The target is a bacterial DUF4911 domain-containing protein, and the binder is a 113-residue nanobody. The site is a mostly helical surface where tyrosines and leucines lie among polar and acidic side chains.

Target sequence: METLKILYRIPSQYIAYLKTTIESYDGMAVVTTVDPQAALVELKVSPGCETLIHELLDHLTIYENIPLTRIVRPGPNQP

Starting nanobody: EVQLVESGGGVVQPGGSLRLSCVASRITSRLAFMAWYRQTPGNQRDWLATIHIGGIARYADSVKGRFTVSRDNAKNTVYLQMNSLRPEDTALYYCRDVLRGYWGQGTLVTVSS

Numbering is sequential along each chain, with no antibody scheme. All structures and all changes in binding are computed, and none has been checked by measurement.

Substitutions are always in the nanobody. Each round is compared with the reference, the best design so far, which is initially the starting sequence.

Round 1 makes I56Y in CDR2, where the isoleucine rests against target Y17 and T20. The predicted outcome is essentially no change in affinity. The tyrosine keeps Y17 but leaves T20, so the larger ring seems to add nothing, and I56 stays.

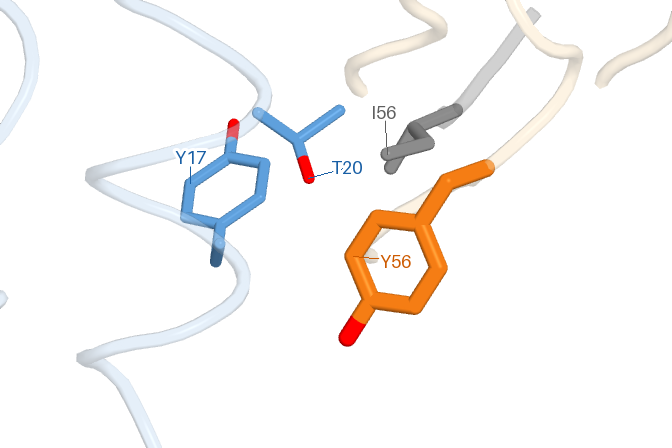
I56Y beside target Y17 and T20, with the old side chain in gray, the new one in orange and target residues in blue. Throughout, dashed lines are the polar contacts of just the one model drawn; the discussion ignores those that don't recur across predictions.

Round 2 tries R58L in CDR2. The arginine lies against target Y17 and I66 and holds E64 through a salt bridge and a backbone hydrogen bond. The variant is predicted to bind more loosely than the reference. It has no reliable pose, but a plausible cause is that leucine offers the E64 carboxylate no polar partner.

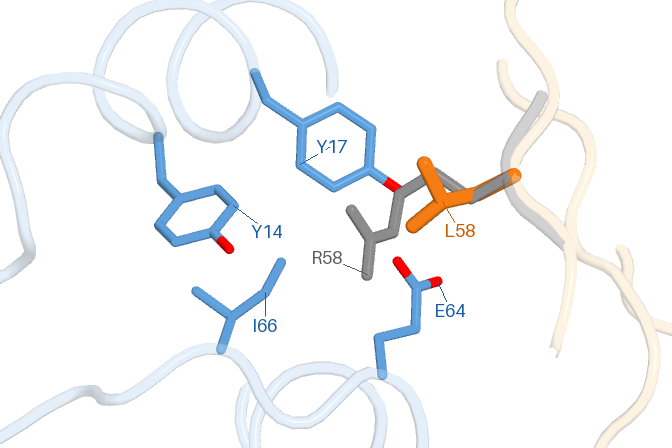
R58L laid onto the earlier design's pose, near target Y17, E64 and I66.

Round 3 combines F33L/R58E, replacing that arginine and the CDR1 phenylalanine that contacts target L56 and H59. With both adopted, the target is expected to be held more weakly. The pose is uncertain, and either the lost ring or a negative charge near E64 could be responsible.

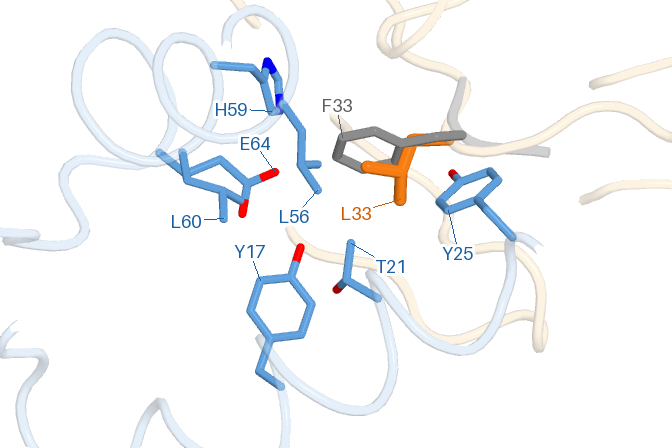
F33L laid onto the earlier design's pose, near target Y25, L56 and H59.

Round 4 brings I53Y to CDR2, where the isoleucine touches target S24. The nanobody is predicted to end up binding much like the reference. The tyrosine finds no lasting contact, while binder H52 gains a hydrogen bond to target T21. The substitution is not kept.

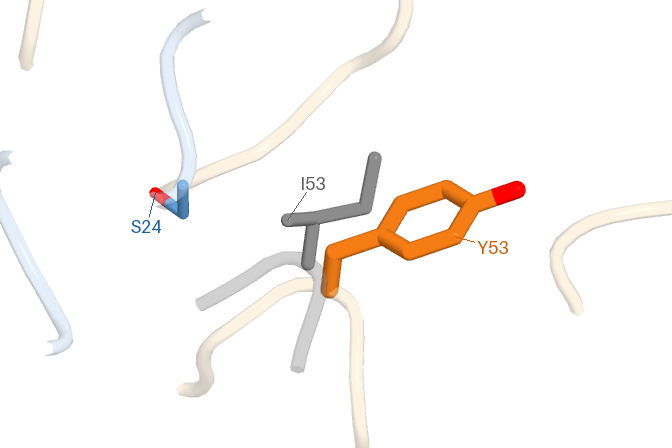
I53Y beside target S24.

Round 5 makes H52Y, replacing the CDR2 histidine that sits against target Y17 and T21. The substitution is computed to destabilize the complex. No dependable pose emerges, though the longer side chain may be too large for this spot.

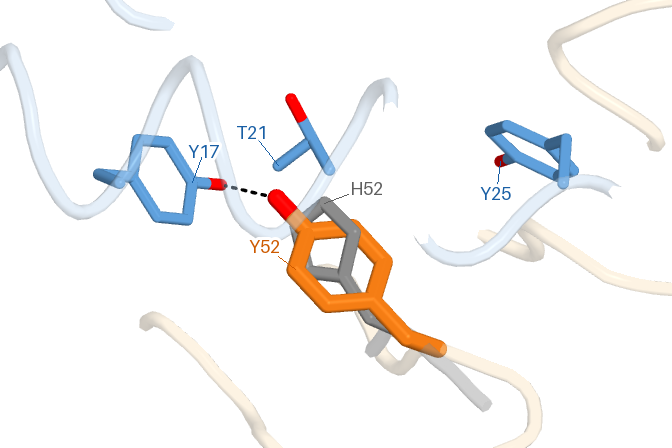
H52Y with target Y17, T21 and Y25.

Round 6 pairs F33W/R96Y. The phenylalanine meets target L56 and H59, while the CDR3 arginine only grazes E55 and Y63. The prediction is a loss of affinity. With the binding mode unresolved, crowding by tryptophan cannot be separated from removal of a positive charge near E55.

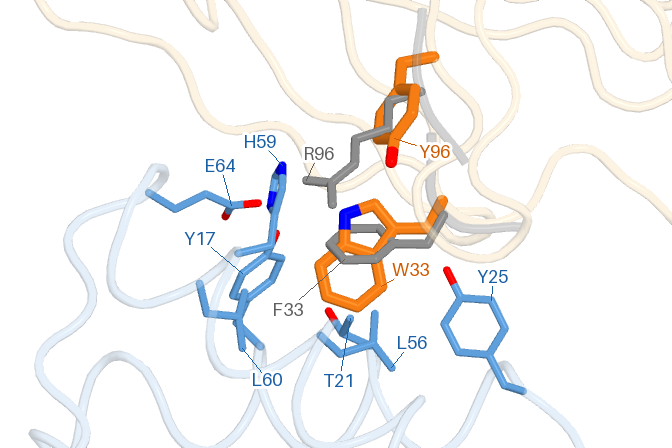
The F33W/R96Y variant, with target residues including Y25, L56 and H59.

Round 7 evaluates H52W, again at the histidine against target Y17 and T21. The result is a looser predicted binder than the reference. It too lacks a trustworthy pose, and together with H52Y it suggests little room for a bigger ring.

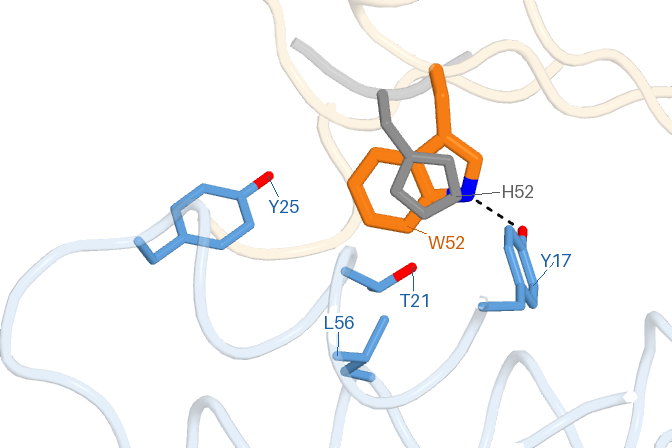
H52W with target Y17, T21, Y25 and L56.

Round 8 tries I53W at the isoleucine touching target S24. The target should be held about equally tightly, according to the prediction. Like tyrosine, tryptophan makes no persistent contact, so bulk here seems tolerated but unused. The reference is still the starting design.

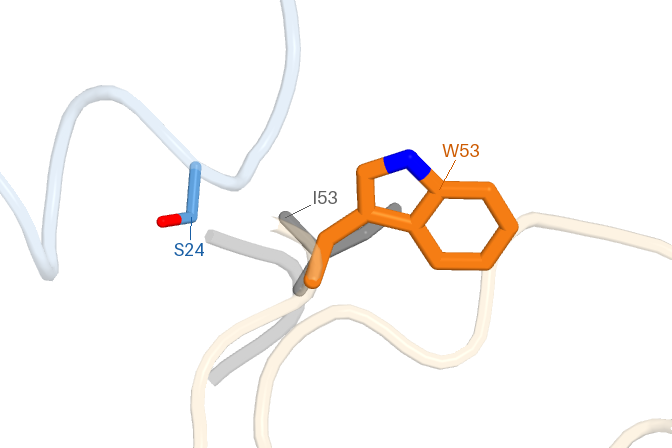
I53W beside target S24.

Round 9 joins A32M/R58I. The CDR1 alanine touches target Y25, and the arginine pairs with E64 alongside Y17 and I66. Swapping in both gives a weaker predicted binder, with no settled pose. Losing the polar partner for E64 would fit R58L, but the methionine may also contribute.

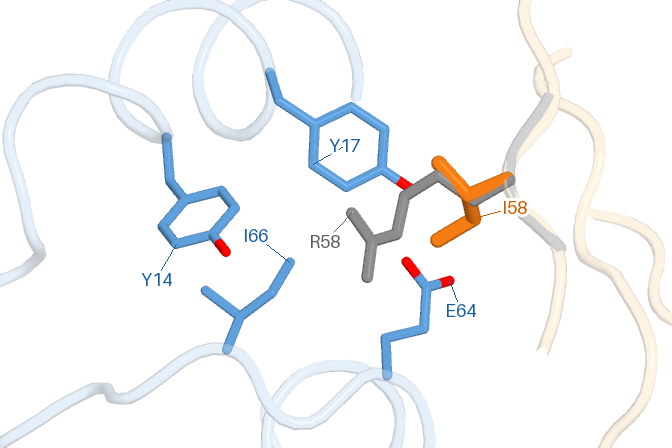
R58I laid onto the earlier design's pose, near target Y17, E64 and I66.

Round 10 combines I53N/L99G. The isoleucine contacts target S24, and the CDR3 leucine lies against Y25 and L56. The pair is computed to stabilize the complex and becomes the reference. N53 still touches S24, while the G99 backbone hydrogen-bonds to Y25.

Elsewhere, binder A32 reaches target S24, framework W47 reaches H59, and H52 hydrogen-bonds to T21, although R58 slips off I66. Removing the leucine may let the loops settle closer around Y25, but neither substitution is tested alone.

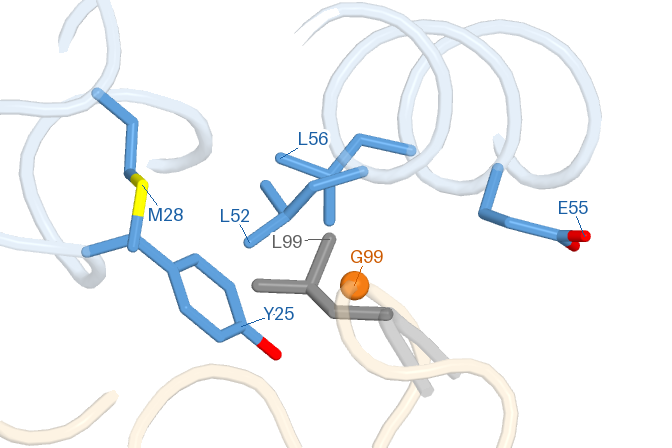
L99G with target Y25, L52, E55 and L56.

Round 11 makes F33Y/R58D. In the new reference, F33 contacts target T21, Y25, L56 and H59, and its backbone hydrogen-bonds to Y25. R58 lies on Y17 and forms its salt bridge with E64. The predicted outcome is lower affinity.

Y33 preserves those contacts and adds hydrogen bonds to target Y17 and E64. However, D58 puts a negative charge beside E64, and binder T50 loses its hydrogen bond to that glutamate. Repulsion is a likely cause, though the effect of F33Y alone remains unknown.

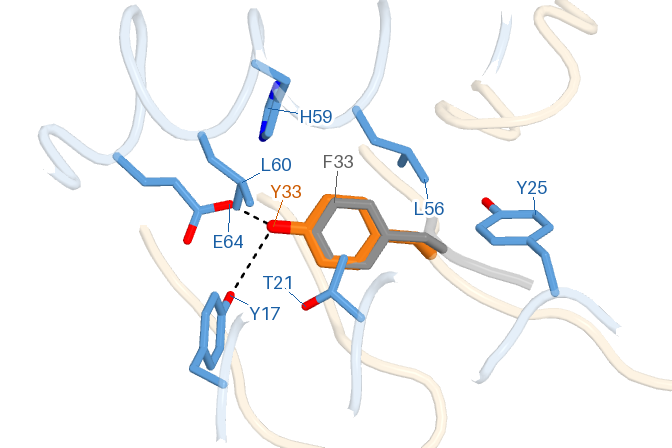
F33Y with target residues including Y17, Y25, H59 and E64.

Round 12 evaluates H52N. The histidine now touches target Y17, T20 and T21, with a hydrogen bond to T21. The variant is a tighter predicted binder and takes over as the reference. Asparagine hydrogen-bonds to both threonines, the binder's N53 backbone bonds to target S24, and binder I56 contacts Y17. A compact amide probably suits these hydroxyls better than a ring, consistent with the results for tyrosine and tryptophan.

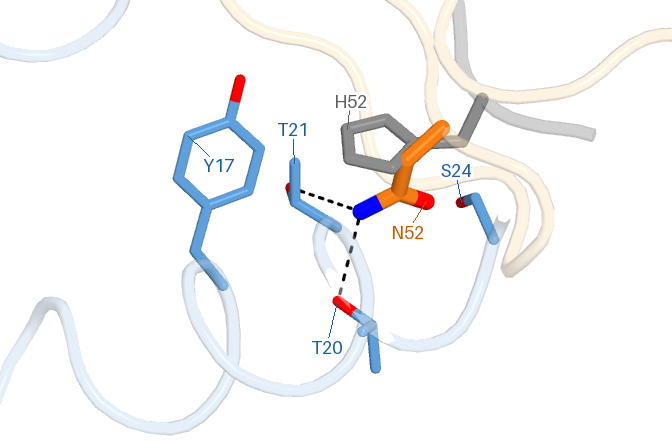
H52N with target Y17, T20, T21 and S24.

Round 13 tries R58H, where the arginine currently touches target Y17 and I66 and forms a salt bridge with E64. The target is expected to be held about as tightly as before. Histidine sits against Y17 and E64 and hydrogen-bonds to both, suggesting that a suitable polar partner can stand in for the salt bridge. R58 is retained.

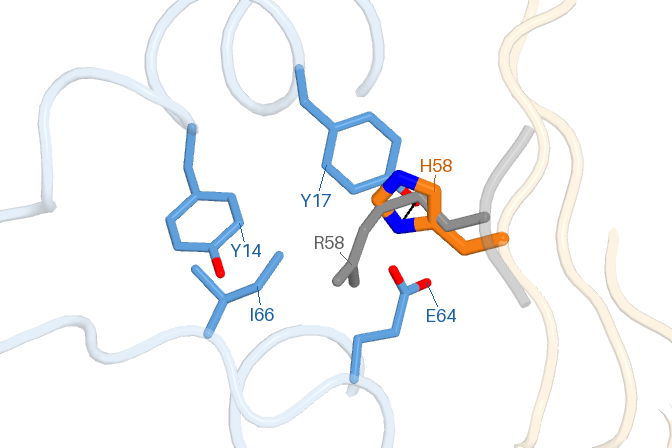
R58H with target Y17, E64 and I66.

Round 14 pairs D97A/G99E in CDR3. The aspartate touches and hydrogen-bonds to target Y25, which the glycine backbone also bonds to. The nanobody ends up a far weaker binder in the prediction.

A97 has no stable contact. E99 hydrogen-bonds to target Y25 and touches L56, and binder F33 gains L60. Yet the backbone bonds from F33 to Y25 and from N53 to S24 vanish, as does the contact of A32 with S24. The close fit around S24 and Y25 appears disrupted, by either substitution or both.

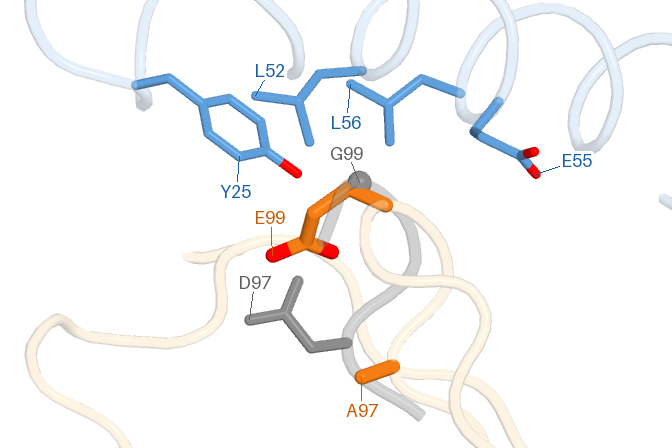
G99E and D97A with target Y25, L52, E55 and L56.

Round 15 makes A32L, at the alanine nestled against target S24 and Y25. This is computed to destabilize the complex. Leucine keeps only Y25. Binder F33 and N52 gain contacts with target L60 and Y17 respectively, but the hydrogen bonds from the F33 backbone and D97 to Y25, and from the N53 backbone to S24, are lost. The larger side chain probably props the loops away from the target.

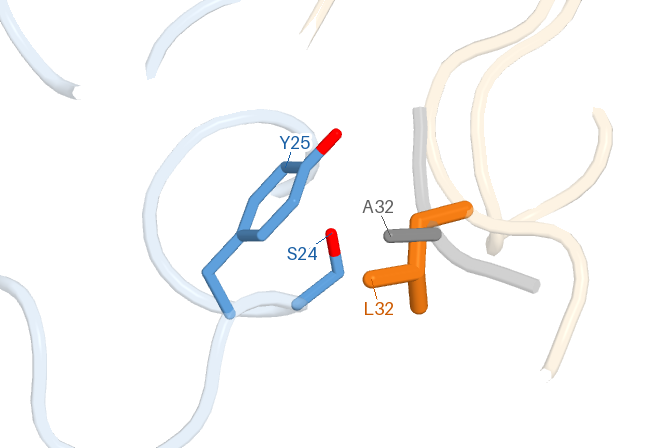
A32L with target S24 and Y25.

Round 16 makes T50V in CDR2, where the threonine hydrogen-bonds to target H59 and E64. The predicted outcome is a gain of affinity, and the variant becomes the reference. Valine gives up both bonds and rests against H59, while binder R30 gains a hydrogen bond to the target's S24 backbone. A nonpolar group of similar shape may fit better here, though the contacts do not fully explain the gain.

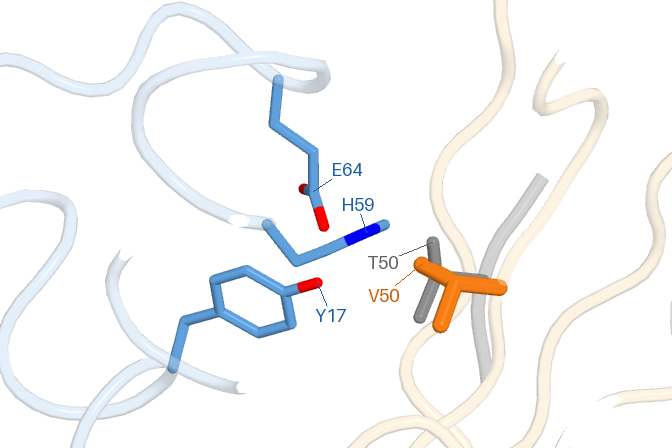
T50V with target Y17, H59 and E64.

The best design overall carries T50V/H52N/I53N/L99G. It is predicted to bind far better than the starting nanobody, and its interface is modelled with confidence.

Final nanobody: EVQLVESGGGVVQPGGSLRLSCVASRITSRLAFMAWYRQTPGNQRDWLAVINNGGIARYADSVKGRFTVSRDNAKNTVYLQMNSLRPEDTALYYCRDVGRGYWGQGTLVTVSS

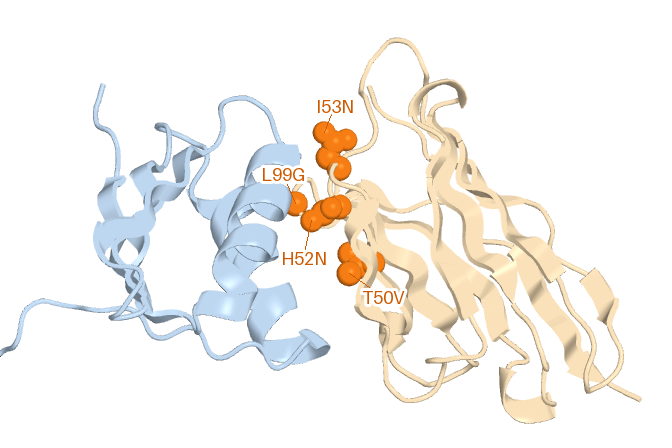
The whole final complex, with the target in pale blue, the binder in pale orange and the side chains that differ from the start as orange spheres.

The predictions favor a close approach to target S24 and Y25, held by hydrogen bonds from the binder's backbone at 33, 53 and 99 and from D97. Alanine at 32 suits that fit. Glycine at 99 and asparagine at 53 are supported as a pair. Target T20 and T21 favor a small polar side chain at binder 52, such as asparagine.

Around target L56, H59 and Y63, the favored surface is nonpolar or aromatic, supplied by binder F33, Y37, W47, V50 and V98. Target E64 favors arginine or histidine at binder 58. Binder R30 and R96 also form salt bridges with target D26 and E55, although their individual worth is untested.

The predictions argue against large rings at binder 52, extra bulk at 32, nonpolar or acidic residues at 58, and disturbing D97 and G99 together. Larger aromatics at 53 or 56 bring no predicted benefit.